Side-chain replacements in a nanobody against a helix-turn-helix protein

An arginine stands out among the leucines of a helix at the binding site, offering both a positive charge and a long aliphatic stem to pack against. The target is a helix-turn-helix type 11 domain-containing protein from the Terrabacteria group, possibly just one domain of it, and the binder is a nanobody (VHH). All structures and binding effects described here are computed, not measured in a laboratory.

Target sequence: MDGGEDAQGANDDISKCNNCTLDCTLEELTLLRLLVSEPTMTQKQLAEALGVSERTVKTRTVDLQTRQLLHREGGRRNGRWVVPSVVQDELGVAG

Starting binder: QVQLVESGGGLVQAGGSLRLSCAASGSDDIVLLNGWYRQAPGKQRELVAVIFSNGVTEYADSVEGRSTISSDNAKNTVYLQLSSLKPEDTAVYYCNAVMKDRYNPHELNPYWGQGTQVTVSS

Modelled complex:
């Protein structure tokens, strides 16, 4: 009979929302917010805007895509970045 | 021609406060965001705080709780208030603006100030 479980610990883990907080760096949050407003920015434009190399932007966008916080629609010439609506809600863009 | 001019830096004792200003001139383009960056000796430049056109702000962990970024649209000026300053905050602080060209909306242009030195003595 196991009456020694700490229900508080288990409840604390469950009560922390799975989608409530983006675990993103300042640089990632800035990139996501910029792409919500300007979804057609190229990786070169993002690099210039954020003061980083194109390689850094590529790494960040690939990581965000792997984490399903960002995806790309369309082809190379007409592609657009999409920040999913649930991610936009977490960013607070509905202000 | 867009120019960003920082001011408000200087020498301050640890625990003190400074307000950095970034005055913009020469543009009626749409501002998408304003950022403050810093570069300490021997380190890479890092983003400190950002304010977006919708008023949302974000901060680096190193200054969260000790800094406030704000804007005054009437003066075309962005501020970074720093408090509880530490020697680790010693750096050149740069302001940045990302603007959308009024006449060619596909053109996004970054602008950078020349920097203002902040030195925090122990």
């Amino acid at each position: 009979m196991d009456g020694g479980e700490d229900a508080q610990g288990a409840n604390d883990d469950i009560s922390k929302c799975n989608n409530c907080t983006l675990d993103c760096t300042l640089e990632e949050l800035t990139l996501l917010r910029l792409l919500v407003s300007e979804p057609t920015m190229t990786q070169k434009q993002l690099a210039e805007a954020l003061g980083v190399s194109e390689r850094t932007v590529k790494t960040r966008t690939v990581d965000l895509q792997t984490r399903q916080l960002l995806h790309r629609e369309g082809g190379r010439r007409n592609g657009r970045w999409v920040v999913p609506s649930v991610v936009q809600d977490e960013l607070g863009v509905a202000g | 021609q867009v120019q960003l001019v920082e001011s408000g830096g200087g020498l301050v004792q640890a625990g003190g406060s400074l307000r950095l200003s970034c005055a913009a001139s020469g543009s009626d383009d749409i501002v998408l965001l304003n950022g403050w960056y810093r570069q300490a000796p021997g380190k890479q430049r890092e983003l400190v705080a950002v304010i977006f056109s919708n008023g949302v702000t974000e901060y680096a962990d190193s200054v969260e709780g000790r800094s406030t970024i704000s804007s005054d649209n009437a003066k075309n000026t962005v501020y970074l208030q720093l408090s509880s300053l530490k020697p680790e905050d010693t750096a050149v602080y740069y302001c940045n603006a990302v603007m959308k060209d009024r006449y060619n909306p596909h053109e996004l242009n970054p602008y950078w100030g020349q920097g203002t030195q902040v030195t925090v003595s122990s």

Numbering runs sequentially along each chain and follows no antibody scheme. The arginine is target R33. Each step modifies the baseline, meaning the best design so far, and is compared with it.

Step 1. The prediction for V56Y, in CDR2, is poorer binding. Tyrosine packs against target R33 as valine does, but elsewhere binder L32 loses contact with target L34. The larger ring finds no new partner and may disturb how the binder sits. Valine stays.

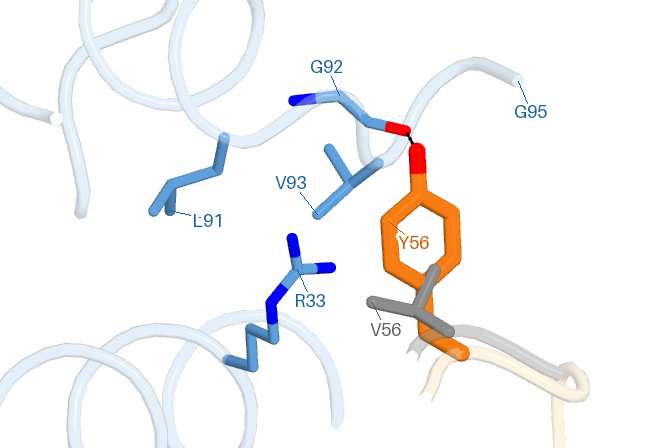
V56Y near target R33, L91 and G92, with the old side chain in gray, the new one in orange and target residues in blue. The close-ups each come from a single predicted structure, whose polar contacts are dashed; the discussion ignores those that don't recur across predictions.

Step 2. With F52L in CDR2, the target is predicted to be engaged far worse than by the baseline. The phenylalanine lies against target T30 and R33, whereas the leucine variant cannot be placed with confidence. Hydrophobicity alone seems insufficient here, and the replacement is dropped.

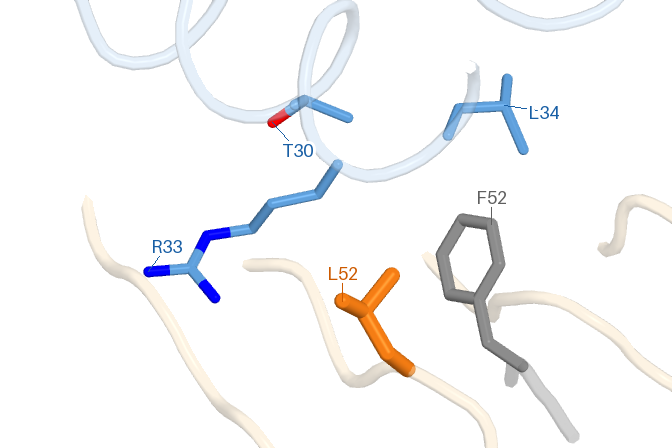
F52L beside target T30, R33 and L34.

Step 3. If the binder takes on F52L together with V98T in CDR3, its engagement will likely be severely impaired. In the baseline, F52 meets target T30 and R33, and V98 meets target A49. The variant has no reliable pose. Since F52L does this by itself, the effect of threonine remains unknown. Neither is kept.

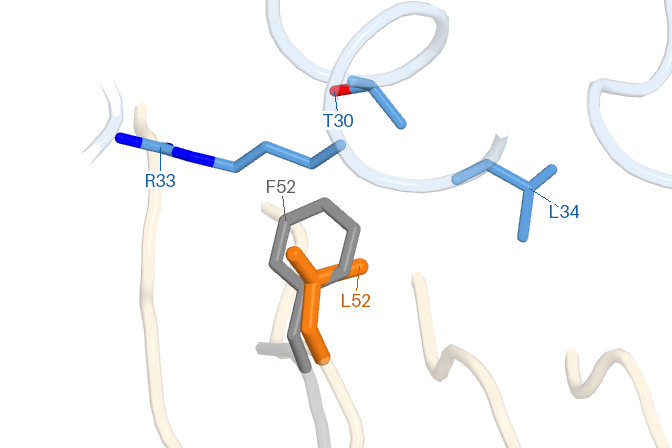
The F52L replacement of this pair, with target T30, R33 and L34.

Step 4. The CDR2 variant E58W is predicted to associate less readily than the baseline. Glutamate touches target L26 and forms a salt bridge with R33. Tryptophan gives up the bridge and spreads over target L26, L29, T30, R33 and L91, while binder L47 gains target E27. However, binder L32, V56 and K100 lose their packing on target L34, R33 and E38, respectively. The bulky ring apparently gains surface at the expense of other contacts, and it is not retained.

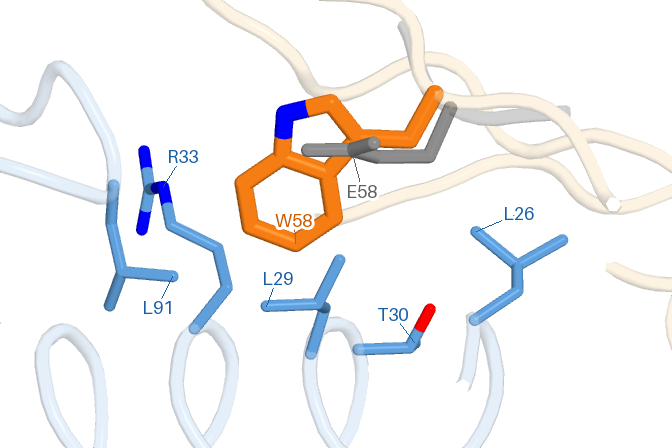
E58W among target L26, L29, T30, R33 and L91.

Step 5. With L32K in CDR1, modelled binding comes out weaker than for the baseline. Leucine packs on target L34 and E38. Lysine still lies against E38, forms a salt bridge with it and hydrogen-bonds to target S37, but lets go of L34. Exposed polar bonds compete with water and may not repay the lost hydrophobic contact. Leucine stays.

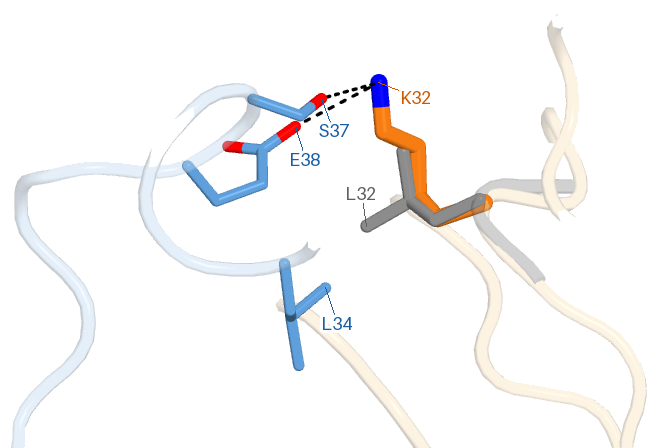
L32K with target L34, S37 and E38.

Step 6. For V98F in CDR3, the computed result is poorer binding. Phenylalanine keeps valine's contact with target A49 and also reaches M41, and binder Y37 gains a hydrogen bond to the A49 backbone. Yet binder L32 again parts from target L34, suggesting that the ring is too large to fit without moving the binder. The baseline is unchanged.

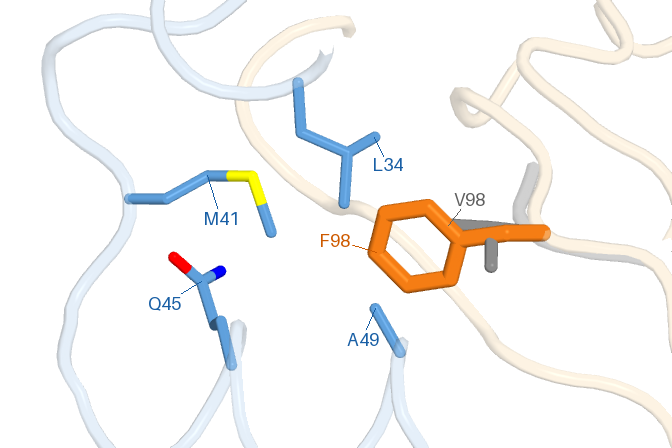
V98F near target L34, M41, Q45 and A49.

Step 7. With N54D in CDR2, the target is predicted to be engaged better than by the baseline. Asparagine makes no steady contact, while aspartate forms a salt bridge with target R33. Binder E58 meanwhile loses its own bridge to R33 and its packing on target L26. Position 54 appears to be the better place from which to pair with the arginine. N54D enters the baseline.

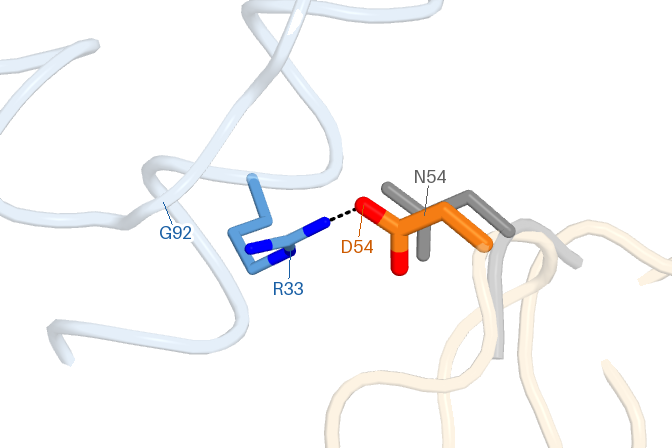
N54D with target R33 and G92.

Step 8. If the binder takes on E58V in CDR2 and P110D in CDR3, engagement will likely be greatly impaired. Valine packs on target L26, where glutamate now only grazes L26 and L29. Aspartate keeps proline's contacts with target E48 and A49 but brings a negative charge close to E48. Repulsion is a plausible cause, although the two effects cannot be separated. Both are discarded.

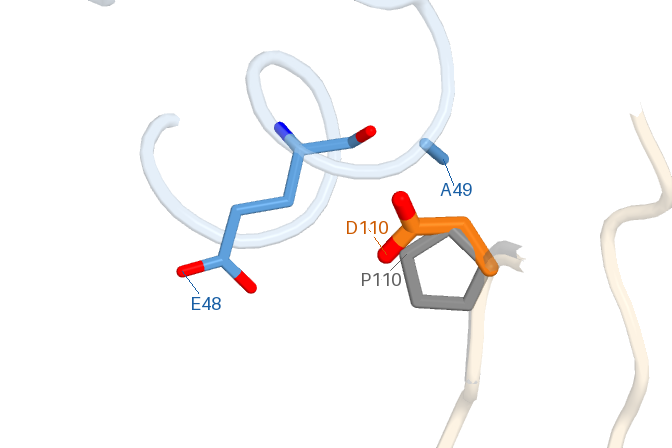
P110D beside target E48 and A49, with the old binder laid onto the new pose.

Step 9. The F52E variant is predicted to associate far less readily than the baseline. A carboxylate might in principle pair with target R33, but once the ring lying on T30 and R33 is gone, no dependable pose emerges. Charge does not seem to substitute for that packing, so F52 remains.

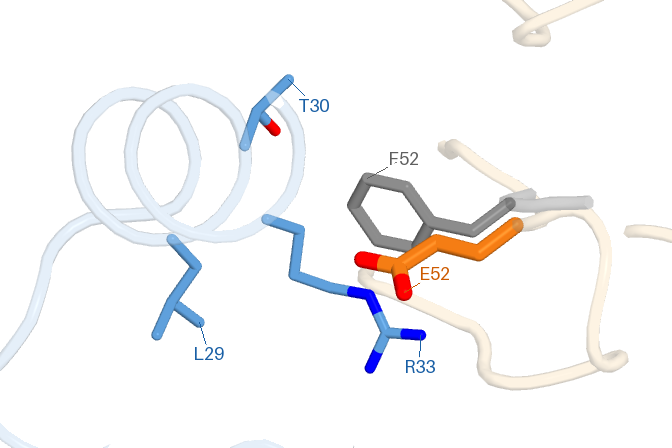
F52E near target L29, T30 and R33, with the variant laid onto the earlier design's pose.

Step 10. With F52I, computed binding comes out far weaker than for the baseline. As with leucine, the binder's placement becomes uncertain. A branched aliphatic chain probably cannot reproduce the broad, flat face that phenylalanine presents to target T30 and R33. Isoleucine is set aside.

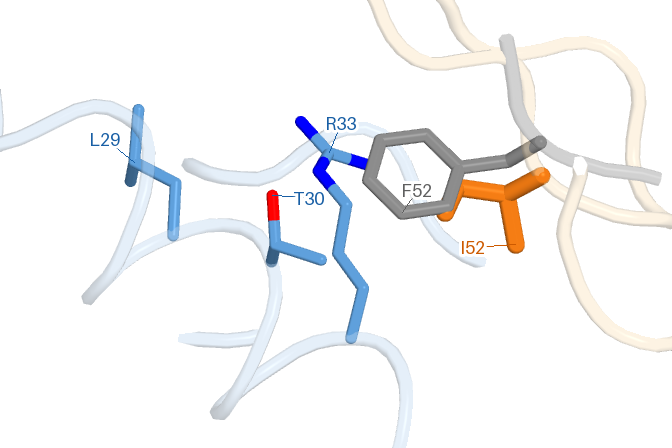
F52I with target L29, T30 and R33.

Step 11. The prediction for F52R is much poorer binding. Again no credible pose replaces the packing on target T30 and R33. Arginine would bring like charge toward R33, but neutral and acidic replacements fare badly too, so loss of the aromatic ring is the likelier common cause. F52 is kept.

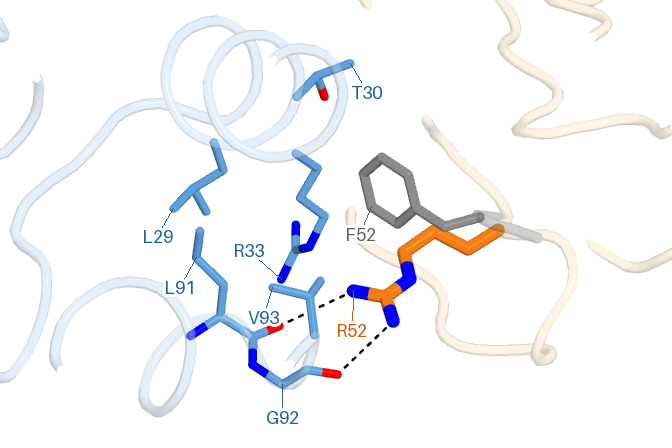
F52R near target L29, T30, R33 and L91.

Step 12. With L33F in the binder's CDR1, the target is predicted to be engaged worse than by the baseline. Phenylalanine retains leucine's contact with target L34 and adds T30. These contacts do not explain the decline. Leucine stays.

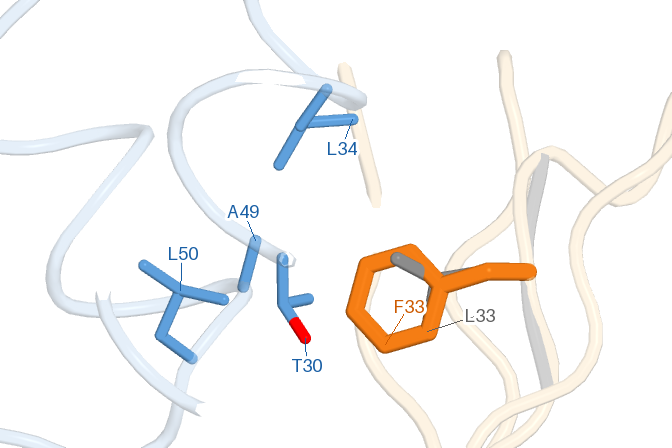
Binder L33F with target T30, L34, A49 and L50, the old binder being laid onto the new pose.

Step 13. If the binder takes on E58M, its engagement will likely be enhanced. Glutamate only brushes target L26 and L29, whereas methionine packs on both. With binder D54 already paired to target R33, a nonpolar chain seems better suited to these leucines, and methionine is slimmer and more flexible than the tryptophan tried earlier. E58M joins the baseline.

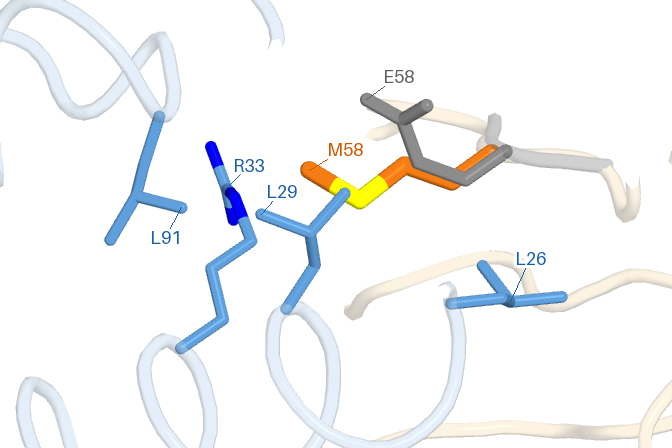
E58M with target L26, L29, R33 and L91.

Step 14. The CDR3 variant H106K is predicted to associate about as readily as the baseline. Both residues hydrogen-bond to target Q45 through their own backbone, which may be why the side chain matters little. Histidine is retained.

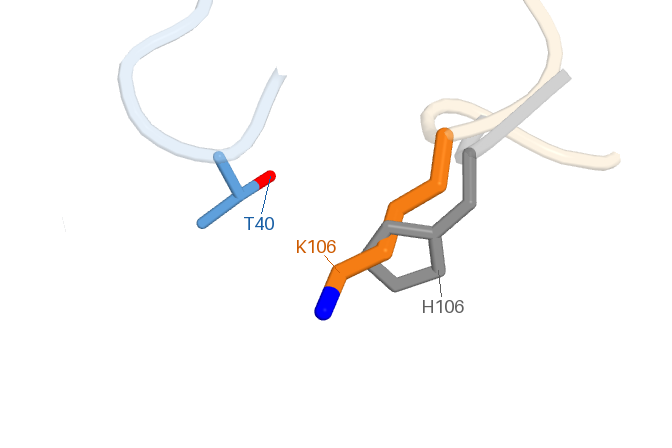
H106K near target T40.

Step 15. With L108I and P110A, both in CDR3, modelled binding comes out stronger than for the baseline. Isoleucine packs on target E38 and M41, as leucine does. Alanine keeps proline's contact with target E48 but not A49, and framework W112 gains a hydrogen bond to the E48 backbone. The loop may settle more comfortably, though neither replacement can be credited alone. Both are carried forward.

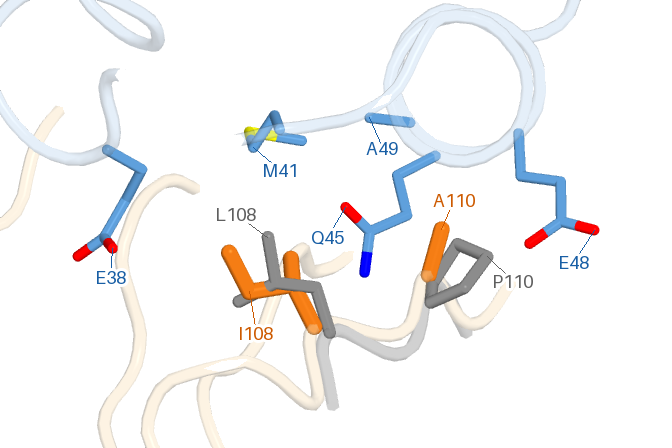
L108I and P110A with target E38, M41, Q45, E48 and A49.

Step 16. For I108P with A110R, the computed result is much poorer binding. The pose shifts, and proline leaves target E38 and M41 for Q45, E48 and A49. Arginine extends from target E48 across A49, L50 and G51, hydrogen-bonding to the A49 and L50 backbone. Binder M58 exchanges target L26 for L91, and binder L33 and L47 lose target L34 and E27, respectively. The local gains seem to pull the binder off the leucine-rich helix, and the pair is dropped.

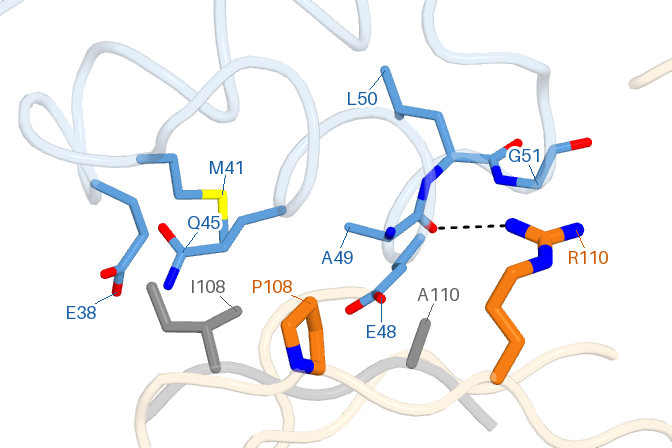
I108P and A110R with target E38, M41, Q45 and E48 to G51.

Step 17. With T57N in CDR2 and I108N in CDR3, the target is predicted to be engaged worse than by the baseline. N57 forms a backbone-to-backbone hydrogen bond with target S15, where threonine has no steady contact. N108 still meets target E38 and M41, and binder A110 gains A49, but binder H106 loses its bond to target Q45. A polar amide may suit the methionine poorly, although this pair does not isolate it. Neither is kept.

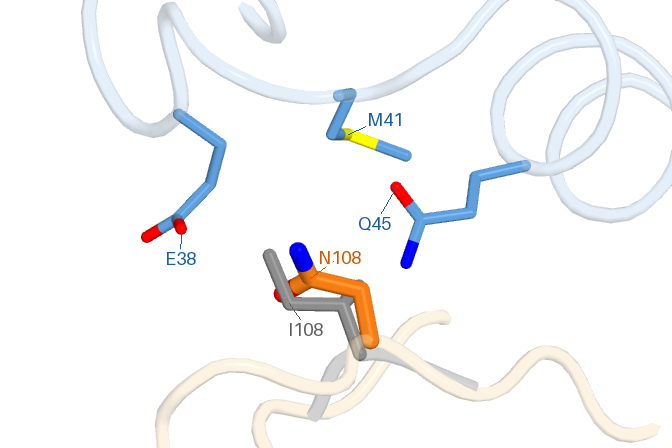
I108N near target E38, M41 and Q45, with the old binder laid onto the new pose.

Step 18. If the binder takes on D29G in CDR1 and S53G in CDR2, its engagement will likely be preserved. Neither position holds a steady target contact before or after, consistent with the lack of effect. The baseline stands.

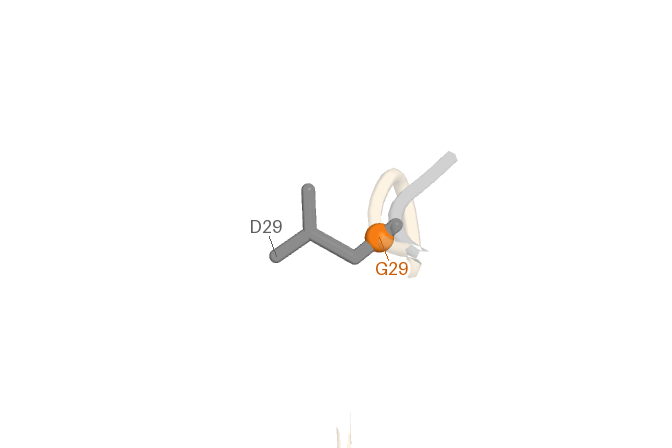
D29G, with no target residue close enough to draw.

Step 19. The CDR1 variant D28T is predicted to associate about as readily as the baseline. Neither aspartate nor threonine makes lasting contact with the target, so the charge here appears unimportant. The replacement is not adopted.

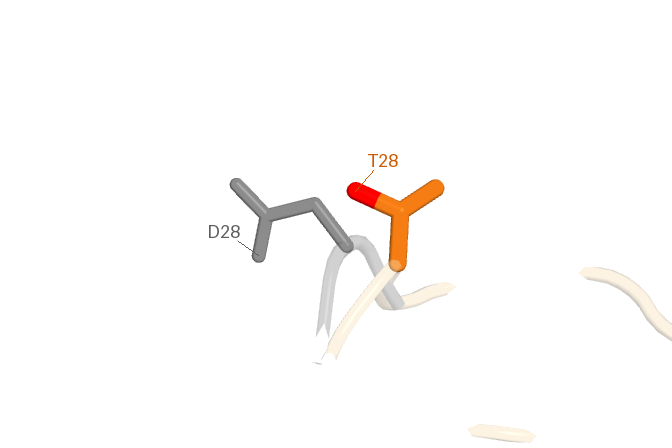
D28T, with no target residue near enough to be shown.

The best design overall is that of step 15, carrying N54D, E58M, L108I and P110A. It is predicted to bind far better than the starting nanobody, with a confidently modelled interface.

Final binder: QVQLVESGGGLVQAGGSLRLSCAASGSDDIVLLNGWYRQAPGKQRELVAVIFSDGVTMYADSVEGRSTISSDNAKNTVYLQLSSLKPEDTAVYYCNAVMKDRYNPHEINAYWGQGTQVTVSS

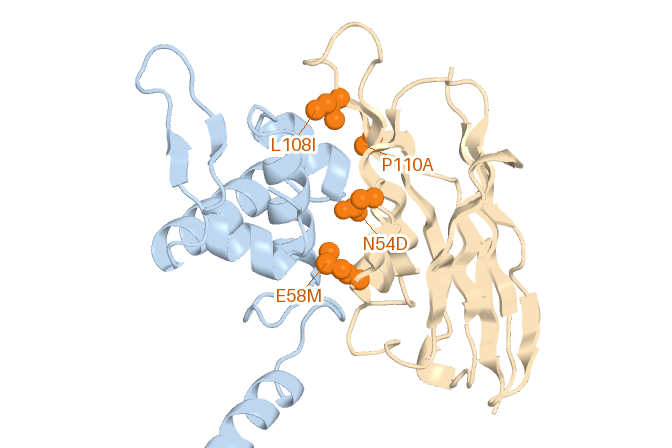
The final complex, with the target in pale blue, the binder in pale orange and side chains that differ from the start as orange spheres.

On the target's leucine-rich helix, the predictions favor phenylalanine at binder position 52 against T30 and R33, and none of its tested replacements is tolerated. They also favor aspartate at 54 and a compact valine at 56 to meet target R33, methionine at 58 over target L26 and L29, and leucines at 32 and 33 against target L34.

Around target E38, M41, E48 and A49, the favored binder residues are K100 for a salt bridge to E38, valine at 98 against A49, and isoleucine at 108 paired with alanine at 110. Binder R45, N96 and W112 hydrogen-bond to the backbone of target G51, A49 and E48, respectively, and the backbone of binder 106 bonds to target Q45. Binder positions 28, 29, 53 and 106 appear tolerant of the changes tried.

The predictions disfavor larger aromatics at binder 33, 56, 58 and 98, and lysine at 32. On the weaker evidence of paired replacements, they also disfavor an acid at 110 near target E48, proline or asparagine at 108, and arginine at 110. Added contacts are a poor guide on this target, particularly when they cost the binder its hold on L34.